Client: The target is a HicA family addiction module toxin.

Target sequence: MSGRLPTLKARDLISVFKKLGFNEVRHRGAHICFKHPDGRFTLVPYHSSEDIGRGLLRQILREINIPPDELLKLL

Starting nanobody: QLQLVESGGGLVQAGGSMRLSCAASRNIDDYIMGWHRQAPGKQRELVAKIWEGIEAYADSVKGRFTISRDNTKNTVYLQMNSLKVEDTAVYYCAASSLLGSPDYWGQGTQVTVSS

Predicted starting complex, target first:
């Protein structure tokens, strides 16, 4: 029953990041870097229309210290 | 396998400066490179990381520490200024091929700041 994170499109995750105050600061290859004014940054893989898998999503959220519940509220 | 070897640690007085180096055994262009530290009895913590010139720092070191990299030498640096006793730790170089926990770690170099 654990692991209730959805899969997401990159665009949906990016929308959440913008709501949280992250801004795009660099795009290299298939990765877009988002940075918050408090100094946190993370990378979002931006490939095709494929979903970001649950495991990678969990790692991204841990990297920037965002609880899964907070993500879900902003979808 | 990517190998990382830290150097430049040692003893320094509070208020002093020290520069750590991390030599990589192969190209590091596509890695997120970082420095972590572990003080006795504490968890290992991120100090600084860098990707494509984008830098992030722990709050405790902002304005005092600077991470940089020279991809032509496969080397990452940590310039540490205005050192404090609480900066005393083993410093580890780390590399992540993608997001998440680092995939590769160095052996660490001791930094000791005396008052």
């Amino acid at each position: 029953m654990s692991g209730r994170l959805p899969t997401l499109k990159a665009r949906d995750l990016i929308s959440v990041f913008k709501k949280l105050g992250f801004n795009e600061v660099r795009h290299r290859g298939a990765h877009i870097c988002f940075k918050h004014p408090d100094g946190r940054f993370t990378l979002v893989p931006y490939h095709s229309s494929e979903d970001i898998g649950r495991g990678l999503l969990r790692q991204i959220l841990r990297e920037i210290n965002i609880p899964p519940d907070e993500l879900l509220k902003l979808l | 396998q990517l190998q990382l070897v830290e150097s430049g640690g040692g003893l320094v007085q509070a208020g002093g400066s020290m520069r750590l180096s991390c030599a990589a055994s192969r190209n590091i262009d596509d890695y997120i490179m970082g420095w972590h530290r572990q003080a006795p009895g504490k968890q290992r913590e991120l100090v600084a990381k860098i990707w494509e010139g984008i830098e992030a720092y722990a709050d405790s070191v902002k304005g005092r520490f600077t991470i940089s990299r020279d991809n032509t030498k496969n080397t990452v640096y940590l310039q540490m200024n205005s050192l404090k006793v609480e900066d005393t730790a083993v410093y580890y170089c780390a590399a992540s091929s993608l997001l998440g926990s680092p995939d590769y770690w160095g052996q660490g170099t001791q930094v000791t700041v005396s008052s």

Consultant: All structures and binding effects here are computed predictions, not measurements.

Client: Numbering each chain sequentially, the binder's Leu99 in CDR3 only grazes target Leu56. How does p.Leu99Trp change predicted affinity?

Consultant: It holds steady. Tryptophan reaches target His31, Leu43, Val44, Pro45, Leu56 and Ile60 and hydrogen-bonds to the Leu43 backbone. These contacts bring no clear gain, so the starting design stays.

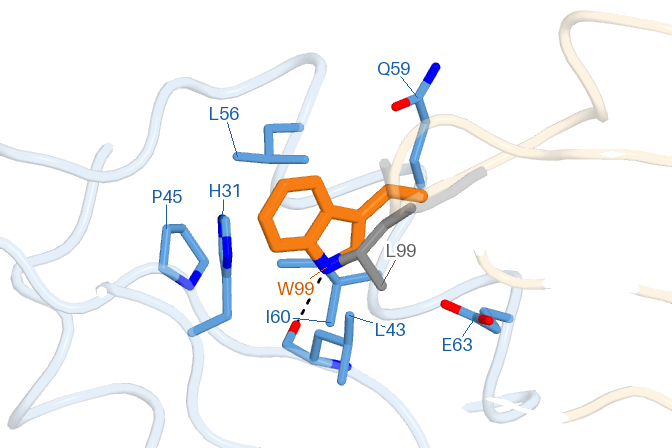
p.Leu99Trp near target His31, Leu43 and Leu56, with the old side chain gray, the new one orange and target residues blue. The close-ups each come from a single predicted structure, whose polar contacts are dashed; a bond that most other predictions lack is treated as absent in the text.

Client: Binder Asp30 forms a salt bridge with target Arg28, Glu52 with Arg26 and Arg28, and Lys49 with Glu63. Binder Lys49 and Ala56 also lie against target Phe41. Is binding diminished by p.Asp30Gln + p.Lys49Phe + p.Glu52Tyr + p.Ala56Ile?

Consultant: Yes, predicted binding drops sharply, and no reliable pose emerges. Removing charges that complement the target is a likely cause, though no single edit can be blamed.

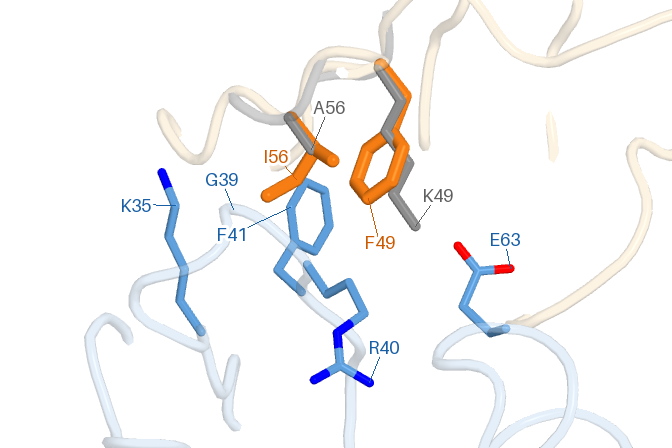
p.Lys49Phe and p.Ala56Ile laid onto the earlier pose, near target Phe41 and Glu63.

Client: Binder Ile32 rests on target Leu43 and Ala56 on Phe41, while binder Ile50 and Leu99 skim Phe41 and Leu56, respectively. Is p.Ile32Leu + p.Ile50Lys + p.Ala56Met + p.Leu99Phe stronger or weaker?

Consultant: Weaker, by prediction. The mutant cannot be placed with confidence, so contacts cannot explain the loss.

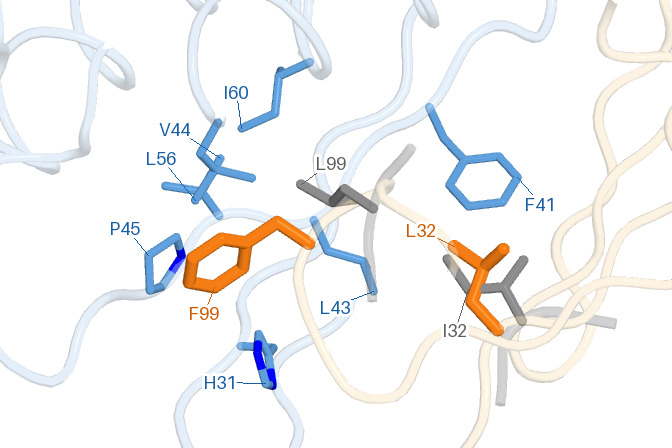
p.Leu99Phe and p.Ile32Leu near target His31, Leu43 and Leu56.

Client: In CDR1, Asp29 has a backbone hydrogen bond with target Arg28. What does p.Asp29Glu do to affinity?

Consultant: Predicted affinity is about the same. The longer glutamate lies against that arginine and forms a salt bridge. Perhaps this adds little because binder Asp30 and Glu52 already pair with it.

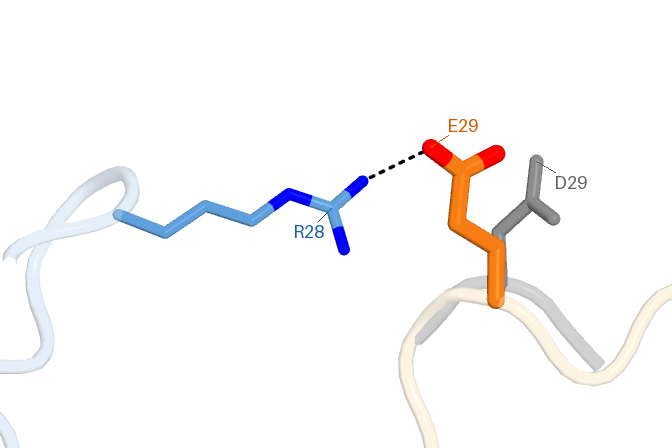
p.Asp29Glu beside target Arg28.

Client: Lys49 in CDR2 contacts target Phe41, hydrogen-bonds to its backbone and pairs with target Glu63. Does p.Lys49Arg diminish binding?

Consultant: Yes, predicted binding is diminished, and the pose is uncertain. Arginine keeps the charge, so its broader, flat tip may fit poorly where lysine's compact amine serves both partners.

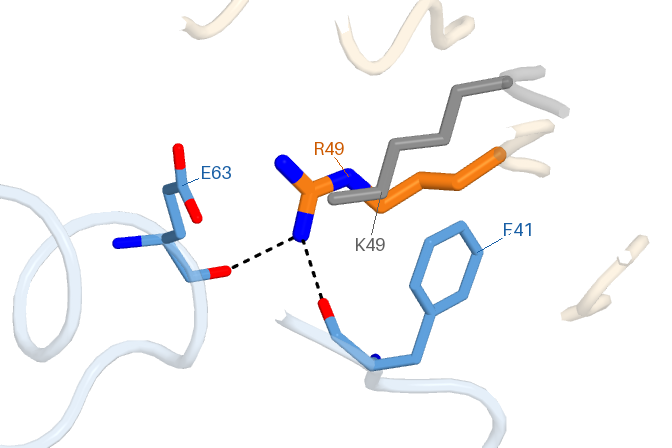
p.Lys49Arg beside target Phe41 and Glu63.

Client: Binder Glu52 pairs with target Arg26 and Arg28, and Glu55 has a backbone hydrogen bond with target Lys35. In CDR3, Ser96 has no steady partner and Leu99 grazes target Leu56. Would p.Glu52Asp + p.Glu55Thr + p.Ser96Trp + p.Leu99Ala be stronger or weaker?

Consultant: Much stronger in the predictions, making it the best design so far and the base for further edits. Asp52 keeps both salt bridges and now also presses against target Arg26, while Thr55 keeps the backbone bond. Trp96 brushes target Glu63, and Ala99 meets target Leu43. Binder Ile32 gains contact with target Phe41, and Gly100 a backbone bond with target Glu63. The shorter acid may seat CDR2 more snugly, but the credit cannot be divided among these edits.

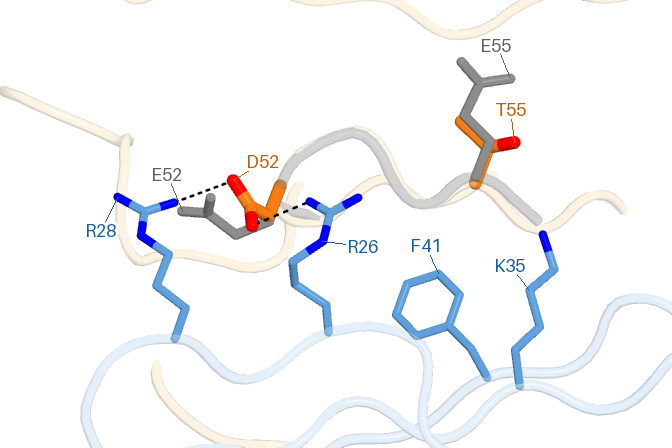
p.Glu52Asp and p.Glu55Thr with target Arg26, Arg28, Lys35 and Phe41.

Client: Binder Ile54 nestles against Val25, Arg26, Cys33 and Phe41 on the target's strands. How does affinity respond to p.Ile54Phe?

Consultant: Predicted affinity falls steeply. The ring trades target Cys33 and Phe41 for Lys35, and binder Asp52 and Thr55 lose their backbone hydrogen bonds. It is probably too bulky and displaces the loop.

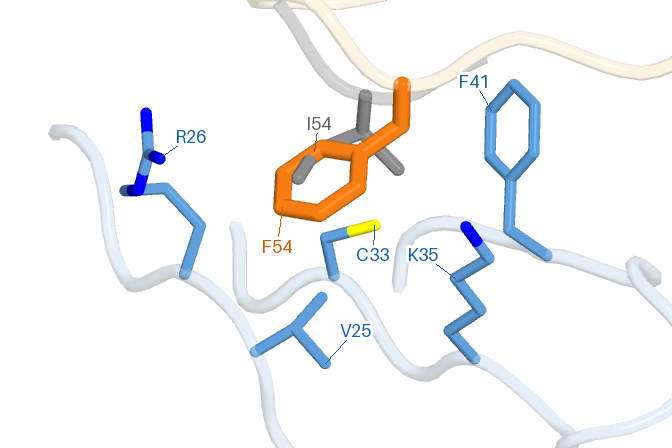
p.Ile54Phe among target Val25, Arg26, Cys33, Lys35 and Phe41.

Client: Binder Trp51 spans target Arg26, Arg28, Cys33, Phe41 and Leu43. Is binding diminished with p.Trp51Phe?

Consultant: Yes, greatly, as modelled. Phenylalanine keeps the other contacts but misses target Arg26, and binder Ile54 picks up target Lys35. This broad patch seems to need tryptophan's larger ring system to cover it.

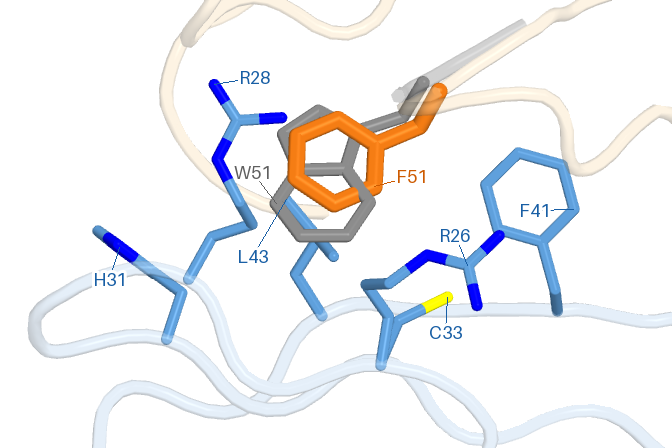
p.Trp51Phe among target Arg26, Arg28, Cys33, Phe41 and Leu43.

Client: Binder Asp29 has its backbone bond with target Arg28, and Ala56 touches target Phe41; binder Tyr31 and Asp103 lack steady contacts. Is p.Asp29Ile + p.Tyr31Leu + p.Ala56Leu + p.Asp103Thr stronger or weaker?

Consultant: Neither; predicted binding is comparable, and the edits are not kept. Leu56 spreads over target Gly39, Arg40 and Phe41, but Ile29 only skims Arg28. Binder Thr55 loses its backbone bond, and Ile32 and Ile54 lose some packing. Gains and losses may cancel.

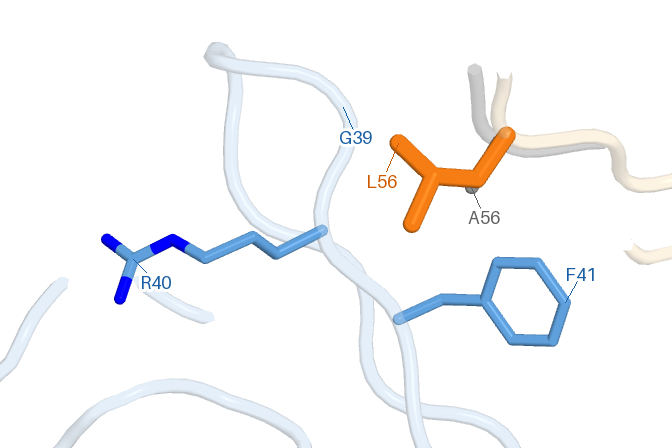
p.Ala56Leu beside target Gly39, Arg40 and Phe41.

Client: Binder Thr55 and Gly100 have backbone bonds with target Lys35 and Glu63, while Ala56 and Ala99 touch target Phe41 and Leu43. What happens to affinity with p.Thr55Ile + p.Ala56Asp + p.Ala99Ser + p.Gly100Thr?

Consultant: Predicted affinity falls. Both backbone bonds go, Ser99 has no steady partner, and Asp56 sits against target Gly39 and Phe41. The lost bonds, or a charge beside a nonpolar ring, may outweigh new packing by binder Trp96 and Leu98.

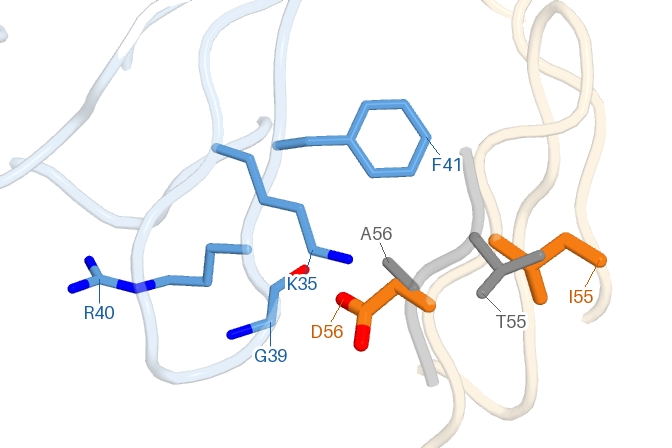
p.Ala56Asp and p.Thr55Ile near target Lys35, Gly39 and Phe41.

Client: Ser101 in CDR3 just brushes target Gln59. Does p.Ser101Ala diminish binding?

Consultant: No, predicted binding is about the same, and serine stays. Alanine makes the same glancing contact, suggesting the hydroxyl contributes little.

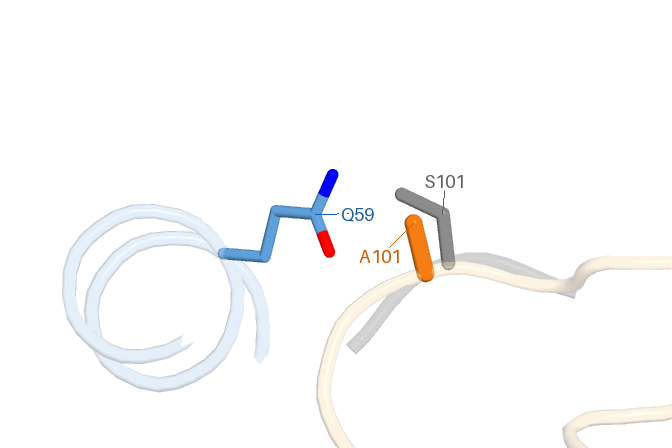
p.Ser101Ala beside target Gln59.

Client: Back at binder Asp29, with its backbone bond to target Arg28, is p.Asp29Ile alone stronger or weaker?

Consultant: Neither, by prediction, so it is not adopted. The bond survives, presumably because it does not need the acidic side chain.

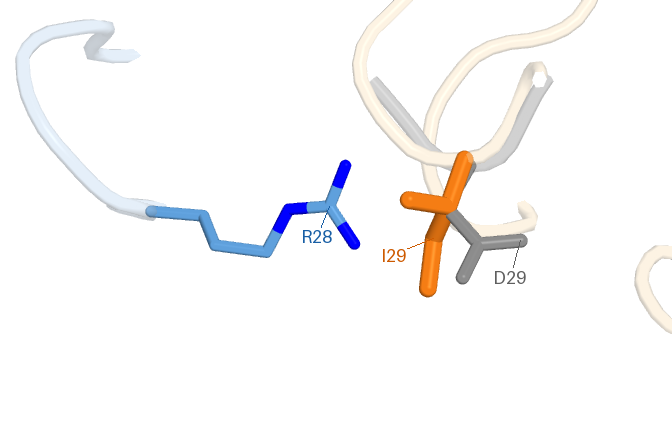
p.Asp29Ile beside target Arg28.

Client: In CDR2, Lys49 holds target Phe41 and Glu63, Ile50 skims Phe41, Ile54 fills the patch around target Cys33, and Thr55 bonds with target Lys35. Describe the effect of p.Lys49Val + p.Ile50Val + p.Ile54Trp + p.Thr55Ile.

Consultant: Predicted affinity plunges, leaving no dependable pose. Valine cannot replace lysine's polar bonds, and tryptophan probably crowds position 54. Both ideas fit the earlier single edits, but neither is isolated here.

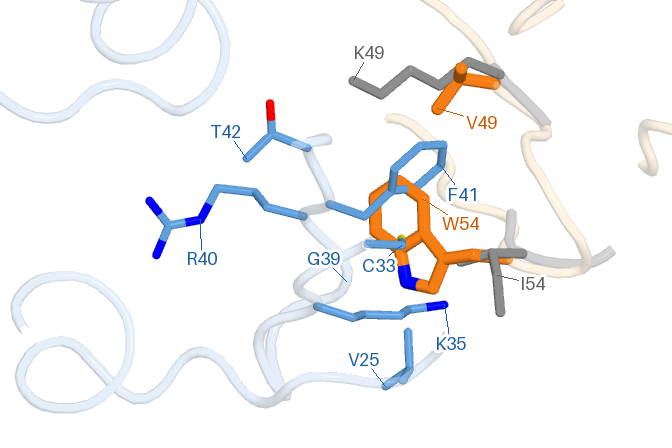
p.Ile54Trp and p.Lys49Val laid onto the earlier pose, near target Val25, Cys33 and Phe41.

Client: Binder Ala99 rests on target Leu43. Is binding diminished by p.Ala99Ser alone?

Consultant: No, predicted binding is enhanced, and this becomes the best design so far. Ser99 only grazes target His31 and Leu56, but binder Trp96 now hydrogen-bonds to target Glu63, and binder Leu98 reaches Leu43. Binder Gly100 loses its backbone bond, and Ile32 and Ile54 shed some packing. The gain probably comes from CDR3 resettling; the accompanying edits may have masked it when serine appeared before.

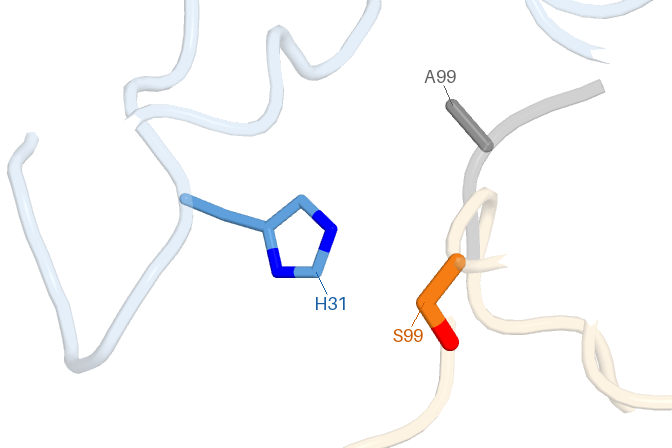
p.Ala99Ser near target His31, with the old binder laid onto the new pose.

Client: In this new design, Asp29 still has its backbone bond with target Arg28. Is p.Asp29Ile stronger or weaker here?

Consultant: Weaker, as predicted this time. The bond persists, but binder Asp52 no longer lies against target Arg26. Since the edit was neutral before, its effect seems to depend on the surrounding design, and the contacts do not fully explain why.

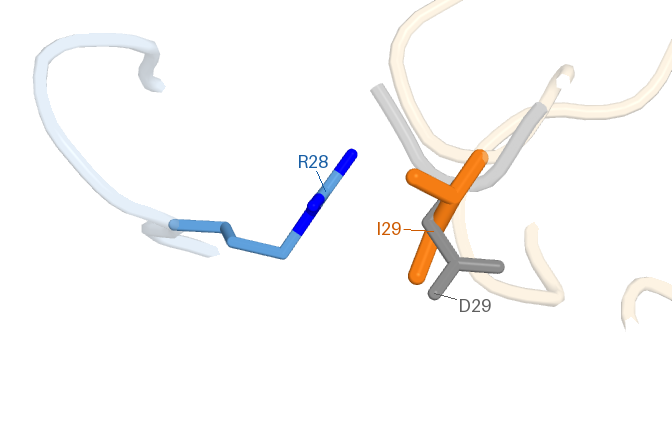
p.Asp29Ile next to target Arg28.

Client: Binder Asp29 and Ala56 meet target Arg28 and Phe41. Binder Ser97 and Leu98 have backbone bonds with target His31, and Leu98 nestles among target Leu43, Leu56, Gln59, Ile60 and Glu63. How does p.Asp29Ile + p.Ala56Phe + p.Ser97Asp + p.Leu98Ala change affinity?

Consultant: Predicted affinity falls. Both bonds with His31 vanish, and Ala98 touches only target His31 and Leu43, losing the helix. Phe56 covers target Gly39, Arg40 and Phe41, apparently without compensating. A looser CDR3 is plausible, although p.Asp29Ile is already unfavorable alone.

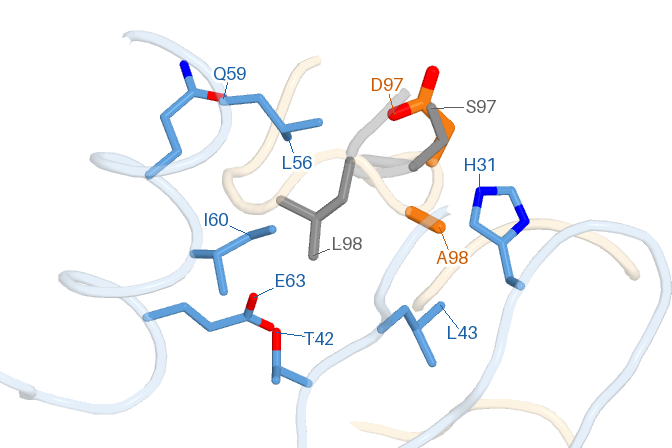
p.Leu98Ala and p.Ser97Asp near target His31, Leu43, Leu56 and Ile60.

Client: Binder Asp52 pairs with target Arg26 and Arg28, and Ile54 touches target Arg26, Cys33 and Phe41. In CDR3, Leu98 lies against the target's helix and Gly100 grazes its Leu56. Does p.Asp52Leu + p.Ile54Phe + p.Leu98Gly + p.Gly100Asn diminish binding?

Consultant: Yes, predicted binding is far weaker, with no trustworthy pose. The mutant removes an acid and a nonpolar anchor and repeats the unfavorable p.Ile54Phe, so several causes are likely.

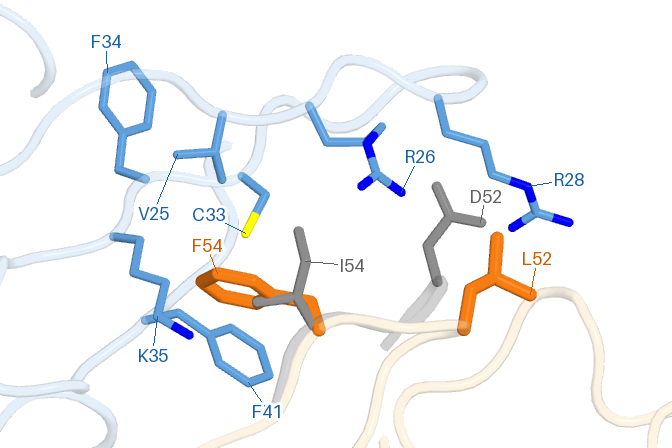
p.Ile54Phe and p.Asp52Leu laid onto the earlier pose, near target Arg26, Arg28, Cys33 and Phe41.

Client: Which design is best overall?

Consultant: The one carrying p.Glu52Asp + p.Glu55Thr + p.Ser96Trp + p.Leu99Ser relative to the start. It is predicted to bind far better, with moderate confidence in its interface.

Final sequence: QLQLVESGGGLVQAGGSMRLSCAASRNIDDYIMGWHRQAPGKQRELVAKIWDGITAYADSVKGRFTISRDNTKNTVYLQMNSLKVEDTAVYYCAAWSLSGSPDYWGQGTQVTVSS

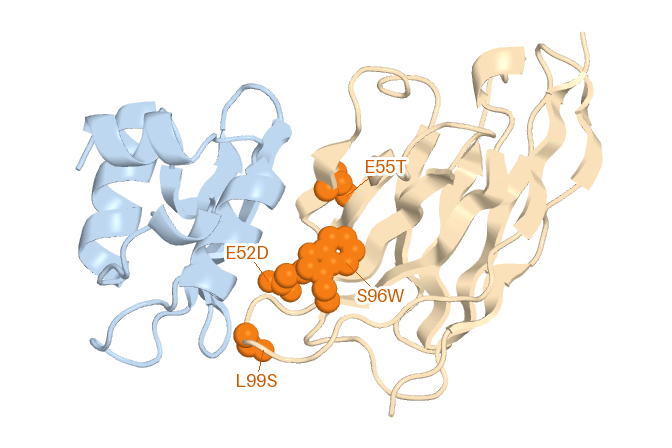
The final complex, with the target pale blue, the binder pale orange and side chains that differ from the start as orange spheres.

Client: What does this target want from a binder?

Consultant: The predictions favor a CDR2 closely fitted to the target's strands: lysine at 49 for target Phe41 and Glu63, tryptophan at 51 and isoleucine at 54 over target Cys33 and Phe41, and an acid at 52 for target Arg26 and Arg28, supported by binder Asp30. In CDR3, they favor a small serine at 99, in a loop where Leu98 meets the target's helix, Trp96 bonds with target Glu63 and backbone bonds hold target His31.

They argue against arginine at binder position 49, a smaller ring at 51, aromatic bulk at 54, and combinations that strip the paired charges. Extra contacts alone, as with binder Trp99 or Glu29, need not improve predicted binding.